# Reshaping a minibinder against a YhbY family RNA-binding protein

The target is a YhbY family RNA-binding protein from Anaerococcus, or possibly one domain of it.

Target sequence: MLTGKQRAFLKQEAHDFKPIINIGKFSVTDDLIKAIDEALQARELIKIKILNNNMDDQDEIIDTIIEKTSSEFISHLGSIFTLYRKNDDNKYGL

Starting binder sequence: NQAQQIEEAQLFLEQLRARILIIIIRLIRAVDEEAKALGGGEAQRAAEEFDREMMELQERIFEAIERMQEELEERLEEAEAAQQ

Backbone model:
């Protein structure tokens, strides 16, 4: 589990990231979970954007994804949220 | 009907976007692993350059997909309005 300092560090590191995954009107699909899992395994820290055509509760979407990918929540600003999951490379030294 | 076919195309594009990202990420990882196995600064620089080029490529691909998604959303709205 991340400390408050670790979460703040990751939020700062992700500040200028562009989202690499979009969530559309079909919400949380198996393909989406697979893409997120692969992205987390490769990059550890990623941003995801929930598109305007998704009408579901954003917090429920985020919670579902965290559970299915075993990731850590970092931040949620507007329609963009940030997830972290450490891999063997430990790019961020945590 | 037309609205249903448009929605099936929207789903196809979302799946395509996810699958393309997975492919690009796997290519980047494969090059990184080869560079680690070879060792040395030149291999590391090549792997870093490949990562940048692949991320730029995916951005261009995603921009095209996003335009197609926007067109489909407009056509869906028109199809639904015509059925009102």
């Amino acid at each position: 589990m991340l400390t408050g300092k670790q979460r703040a560090f990751l939020k700062q590191e992700a500040h200028d990231f562009k989202p690499i995954i979009n969530i559309g009107k079909f919400s949380v699909t198996d393909d989406l979970i697979k893409a997120i899992d692969e992205a987390l395994q490769a990059r550890e820290l990623i941003k995801i954007k929930i598109l305007n055509n998704n009408m579901d509760d954003q917090d429920e979407i985020i919670d579902t994804i965290i559970e299915k990918t075993s990731s850590e929540f970092i931040s949620h600003l507007g329609s963009i949220f940030t997830l972290y999951r450490k891999n063997d490379d430990n790019k961020y030294g945590l | 009907n037309q609205a249903q076919q448009i929605e099936e195309a929207q789903l196809f594009l979302e799946q395509l976007r996810a699958r393309i990202l997975i492919i690009i990420i796997r290519l980047i990882r494969a090059v990184d692993e080869e560079a680690k196995a070879l060792g040395g600064g030149e291999a590391q620089r090549a792997a870093e350059e490949f990562d940048r080029e692949m991320m730029e490529l995916q951005e261009r691909i995603f921009e095209a997909i996003e335009r197609m998604q926007e067109e489909l959303e407009e056509r869906l709205e028109e199809a639904e309005a015509a059925q009102q």

All structures and binding outcomes here are a computer model's predictions, not measurements.

## Along the target's helix and its Lys25 loop

The first candidate changes binder Gln15 to Glu, Ile22 to Leu and Asp51 to Glu. For predicted binding, the combination is highly detrimental. In the starting design, which serves as the baseline, Gln15 rests against target Asp31, Ile22 lies on target Lys34, Ala35 and Glu38, and Asp51 forms a salt bridge with target Arg43. The model cannot place the candidate reliably. A new negative charge beside Asp31 may be unwelcome, but no single replacement can be blamed.

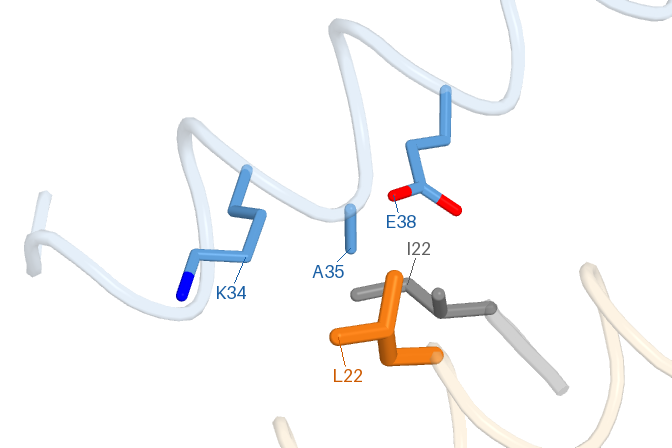
Binder Ile22 to Leu, with the old side chain gray, the new one orange, and target Lys34, Ala35 and Glu38 blue. Here and below, any dashes link polar atoms that lie close in one sampled model; the description keeps to bonds found in a majority of the models.

Changing binder Arg29 to Leu is predicted to weaken binding. Both side chains reach from the first helix to target Ala42, so the contacts do not explain the loss. The baseline keeps arginine.

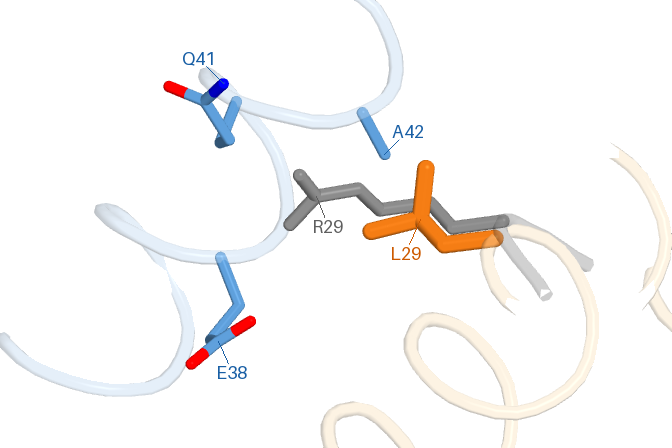
Binder Arg29 to Leu, with target Glu38, Gln41 and Ala42.

Changing binder Glu14 to Asn renders the modelled binder far less sticky toward the target. Glu14 lies against target Gly24 and Phe26 and hydrogen bonds to the backbone of Lys25, whereas the candidate has no trustworthy bound arrangement. Asparagine is shorter and uncharged, so this loop plausibly needs glutamate's reach, its charge or both.

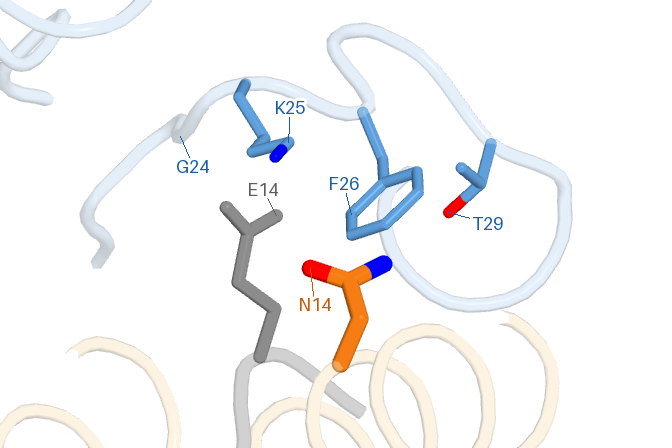
Binder Glu14 to Asn, with target Gly24, Lys25, Phe26 and Thr29.

Consider binder Arg26 to Leu, Glu59 to Asp and Glu66 to Gly. Relative to the baseline, predicted affinity is lowered. Leu26 removes a positive charge near target Lys34, but trades a salt bridge with target Glu38 for a glancing contact. On the second helix, Asp59 preserves the salt bridge to target Lys18, while Gly66 gives up a hydrogen bond to target Asn22. Binder Arg29 also leaves target Ala42. The lost polar contacts could contribute, as could glycine's tendency to loosen helices.

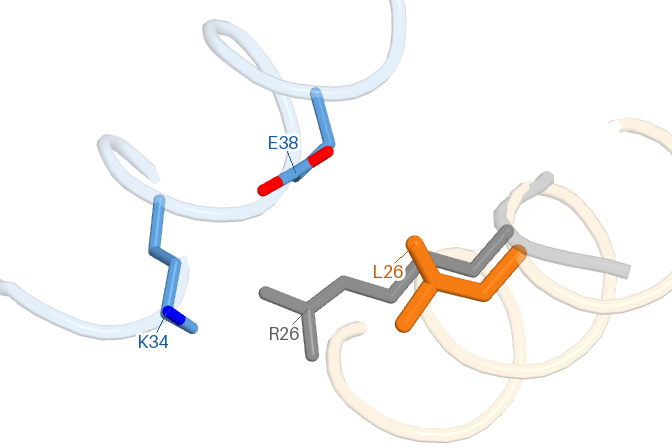
Binder Arg26 to Leu, with target Lys34 and Glu38.

Gln10 to Tyr, applied to the binder's first helix, yields a looser predicted complex. Gln10 hydrogen bonds to target Lys25 and touches Phe26; tyrosine leans on both and bonds to target Asn53 instead. Nearby, binder Glu14 shifts its hydrogen bond from the Lys25 backbone to that of Gly24, and binder Arg17 loses contact with target Asn22. The rigid ring may fit this loop only by disturbing its neighbors.

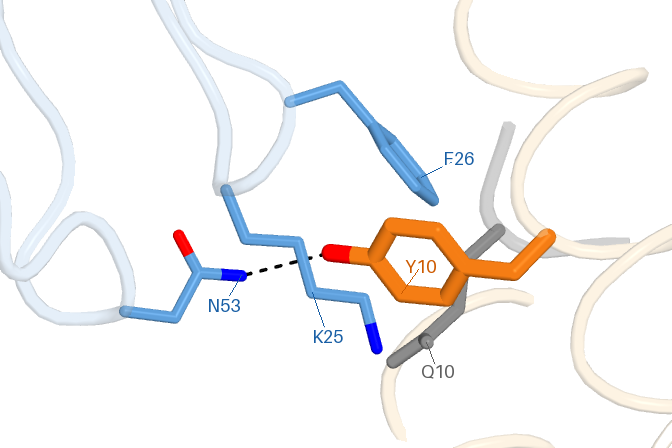
Binder Gln10 to Tyr, with target Lys25, Phe26 and Asn53.

Next under evaluation are binder Glu7 to Lys, Gln15 to Arg and Ile22 to Met, and the result is expected to bind far more loosely than the baseline. Glu7 originally only grazes target Lys25 and Phe26, while Gln15 and Ile22 sit on the target's helix. No reliable placement emerges for the candidate. Lys7 might repel Lys25, or methionine might fit the helix less well than branched isoleucine. The starting design remains the baseline.

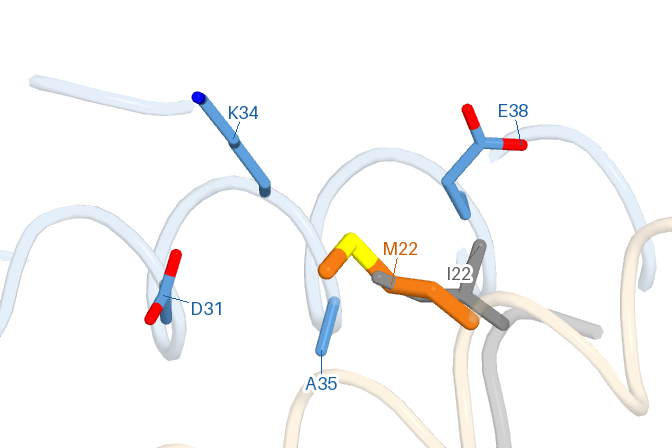
Binder Ile22 to Met, with target Asp31, Lys34, Ala35 and Glu38.

## Around the target's strand at Ile21 and Asn22

As far as predicted binding goes, changing binder Arg17 to Gln is highly beneficial. Arginine merely rests against target Asn22. Glutamine touches target Ile21 and hydrogen bonds to both the backbone and the side chain of Asn22. The binder's second helix gains contacts too: Met55 with target Arg43, Gln58 with the backbone of target Ile20, and Phe62 with target Pro19. A smaller, neutral side chain may let both helices settle against the strand. This candidate becomes the baseline.

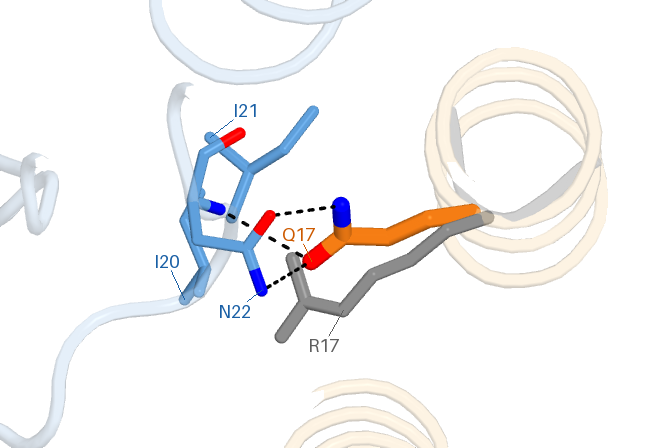
Binder Arg17 to Gln, with target Ile20, Ile21 and Asn22.

Together, binder Gln17 to His, Met55 to Glu and Arg67 to Glu are predicted to leave binding about unchanged. His17 keeps the contact with target Ile21 but not the bonds to Asn22. Glu55 lets go of target Arg43, which also exchanges its salt bridge with binder Asp51 for a hydrogen bond with binder Gln58. Position 67 has no lasting contact either way. The earlier gain may therefore owe more to removing arginine than to glutamine's particular bonds. The baseline stands.

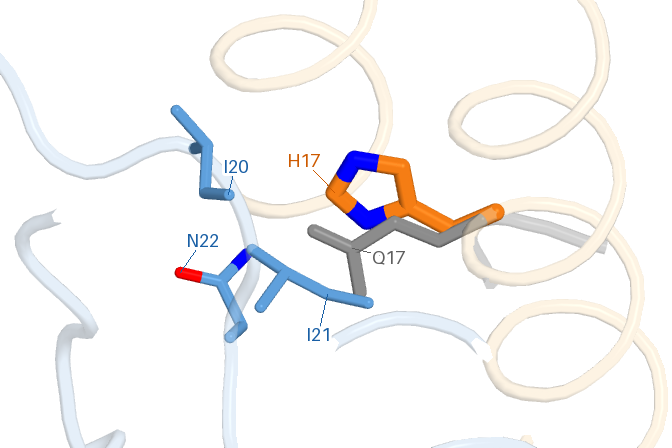
Binder Gln17 to His, with target Ile20, Ile21 and Asn22.

Changing binder Leu11 to Tyr, Glu59 to Gly and Phe62 to Trp makes the design less sticky in the model. Tyr11 touches target Phe26 as leucine does. Gly59 forfeits the salt bridge to target Lys18, and Trp62 retains target Pro19, Ile20, Ile21 and Lys49 but loses Asn22. The missing charge pair, a more flexible helix or the larger ring could each be responsible, and none of the replacements is kept.

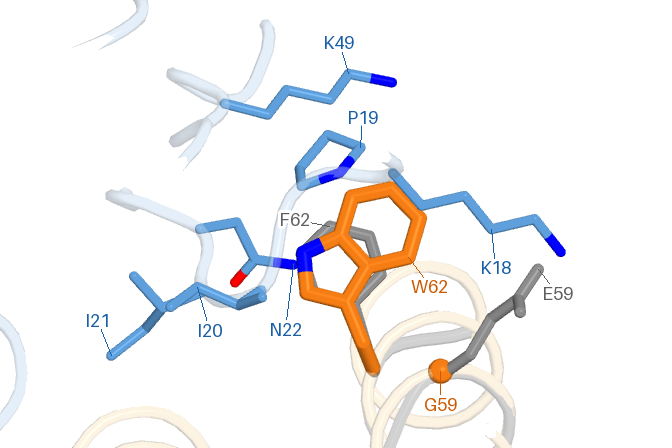
Binder Phe62 to Trp and Glu59 to Gly, with target Lys18 through Asn22 and Lys49.

Now take binder Leu11 to Arg, Phe62 to Ala and Glu73 to Gln. Computed affinity is raised over the baseline. Arg11 still touches target Phe26, and Gln73 stays on target Asn53 while losing a salt bridge to Lys25. Ala62 keeps only target Ile20 from the ring's broad footprint, but its backbone now hydrogen bonds to target Asn22.

Elsewhere, binder Gln10, Leu21 and Glu66 gain packing against target Lys25, Ala35 and Lys49, respectively, while binder Arg19 and Ile25 part from target Asp31 and Glu38. A small residue at 62 may allow a closer approach to the strand, though its effect is not isolated. All three replacements enter the baseline.

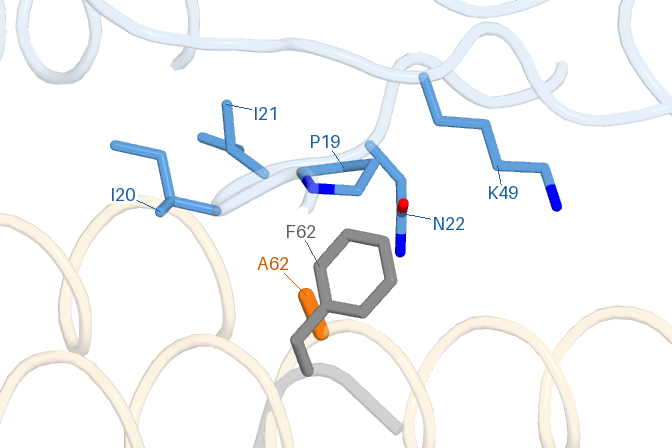
Binder Phe62 to Ala, with target Pro19 through Asn22 and Lys49.

Applying Gln10 to Met, Gln17 to His and Gln44 to Glu to this binder yields predicted binding roughly equivalent to the baseline's. Met10 lies against target Lys25 and Phe26 without glutamine's hydrogen bond, and binder Glu7 now touches Lys25 without a salt bridge. His17 stays on target Ile21 and Asn22, bonding to the Ile20 backbone instead of Asn22, which may compensate. Position 44 remains out of steady contact. The baseline is retained.

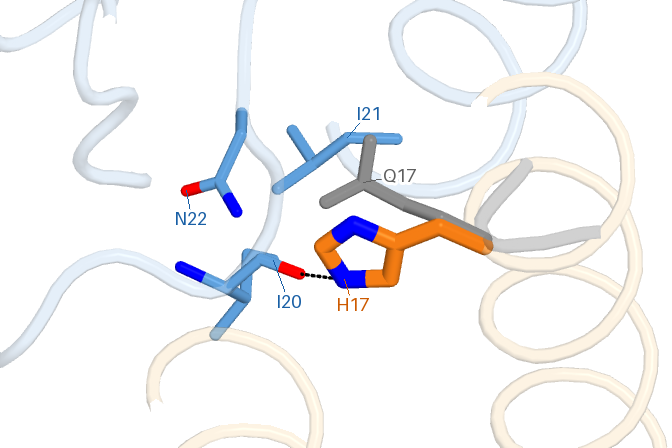
Binder Gln17 to His, with target Ile20, Ile21 and Asn22.

## Target Phe26 and the neighboring strand and helix

The next replacement evaluated is binder Arg11 to Ser, and the candidate is predicted to bind about as tightly as the baseline. Even the small serine touches target Phe26, suggesting that neither arginine's length nor its charge is needed. Arg11 stays.

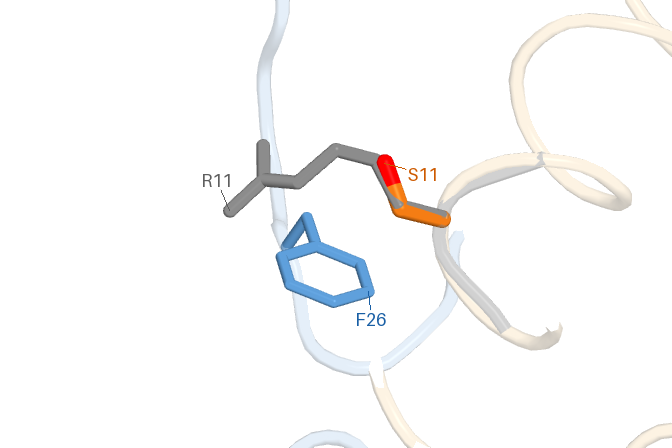
Binder Arg11 to Ser, with target Phe26.

For modelled binding, combining binder Gln17 to His, Ala62 to Gln and Glu63 to Trp is strongly detrimental. His17 touches only target Ile21. Gln62 reaches target Asn22 with a side-chain hydrogen bond, but loses alanine's backbone bond and its contact with target Ile20. Glu63 skims target Lys18, whereas Trp63 finds no stable partner.

Binder Leu21 and Met55 also lose target Ala35 and Ile20, while binder Arg19, Ile25 and Arg29 regain contacts on the target's helix. Since histidine at 17 is tolerated in other candidates, added bulk at 62 or 63, perhaps together with His17, may be shifting the binder.

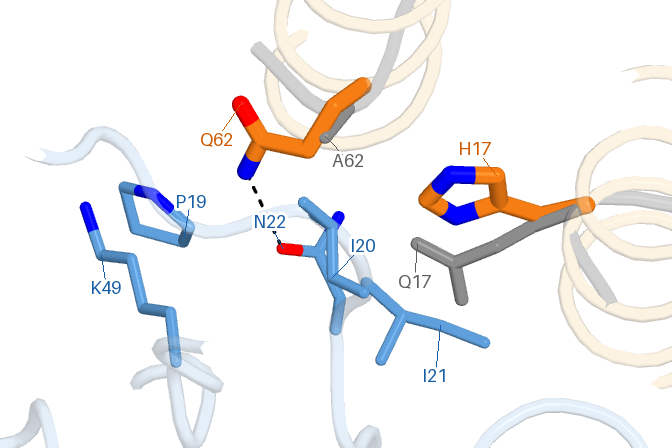
Binder Ala62 to Gln and Gln17 to His, with target Pro19 through Asn22 and Lys49.

On its own, binder Gln10 to Met is predicted to leave binding essentially unchanged. Packing against target Lys25 and Phe26 persists, though the hydrogen bond to Lys25 disappears, as does the one from binder Glu14 to the Phe26 backbone. Given the tyrosine result, a flexible shape seems to matter more here than a polar tip. The baseline keeps Gln10.

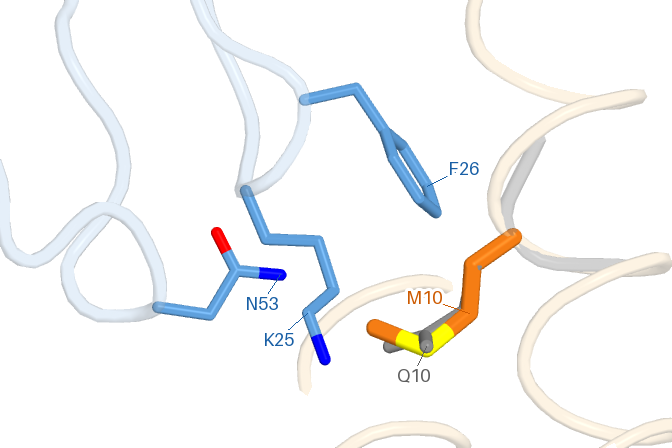
Binder Gln10 to Met, with target Lys25, Phe26 and Asn53.

Returning binder Arg11 to Leu leaves the design about as sticky as the baseline in the model. Both residues lie against target Phe26. This reversal, which is not carried forward, suggests that the earlier three-part gain comes from Ala62, Gln73 or both.

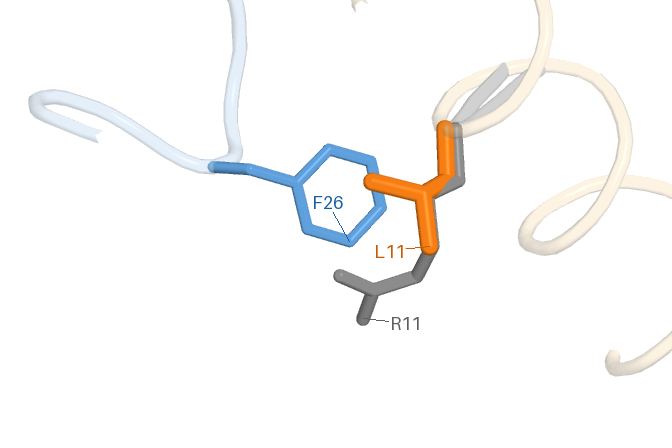
Binder Arg11 to Leu, with target Phe26.

Consider binder Ala18 to Leu. Predicted affinity is neither appreciably raised nor lowered. Alanine touches target Asp31, and leucine extends that contact to Leu32 and Ala35. Binder Gln73 gains a hydrogen bond to target Lys25, but binder Glu14 loses its packing on target Gly24 and its bonds to the Lys25 and Phe26 backbone. Gains on the helix may be offset at the loop, and Ala18 stays.

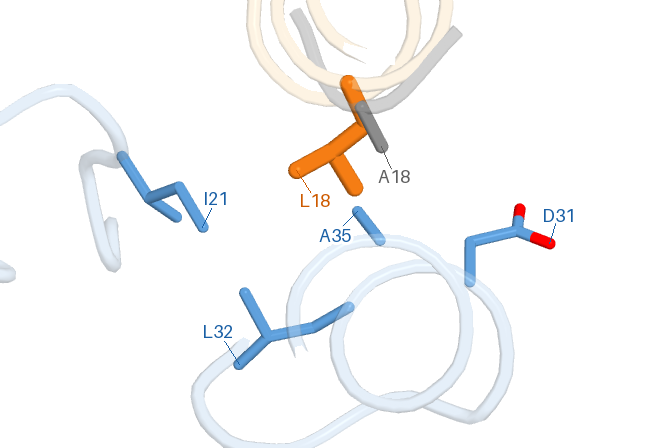
Binder Ala18 to Leu, with target Ile21, Asp31, Leu32 and Ala35.

## The interface as a whole

The best design carries Leu11 to Arg, Arg17 to Gln, Phe62 to Ala and Glu73 to Gln. It has a confidently modelled interface and is predicted to bind far better than the starting design.

Final binder sequence: NQAQQIEEAQRFLEQLQARILIIIIRLIRAVDEEAKALGGGEAQRAAEEFDREMMELQERIAEAIERMQEELQERLEEAEAAQQ

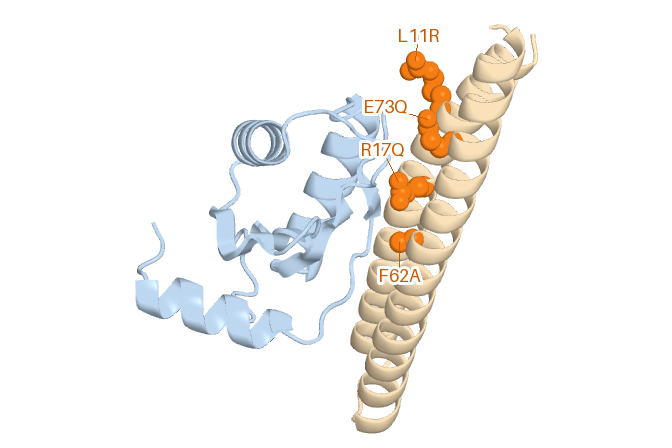
The final complex, with the target pale blue, the binder pale orange and side chains that differ from the start as orange spheres.

At the target's Ile20 to Asn22 stretch, the predictions favor glutamine over arginine at binder position 17, the clearest single gain, with histidine tolerated in some combinations. They also favor alanine at 62, although its benefit is not separated from that of Gln73. Binder Leu21, Met55 and Gln58 complete this patch.

At the target's Gly24 to Phe26 loop, they favor glutamate at binder position 14 to engage the backbone, and flexible glutamine or methionine at 10. Position 11 accepts leucine, arginine or serine. Along the target's helix, the favored design keeps hydrophobic Ile22 and Ile25, and binder Arg26, Asp51 and Glu66 pair with target Glu38, Arg43 and Lys49, respectively.

The predictions disfavor asparagine at binder position 14, tyrosine at 10 and leucine at 29. Less certainly, because these appear only in combinations, they argue against changing Gln15 and Ile22, placing glycine in the second helix, or adding bulk at 62 and 63.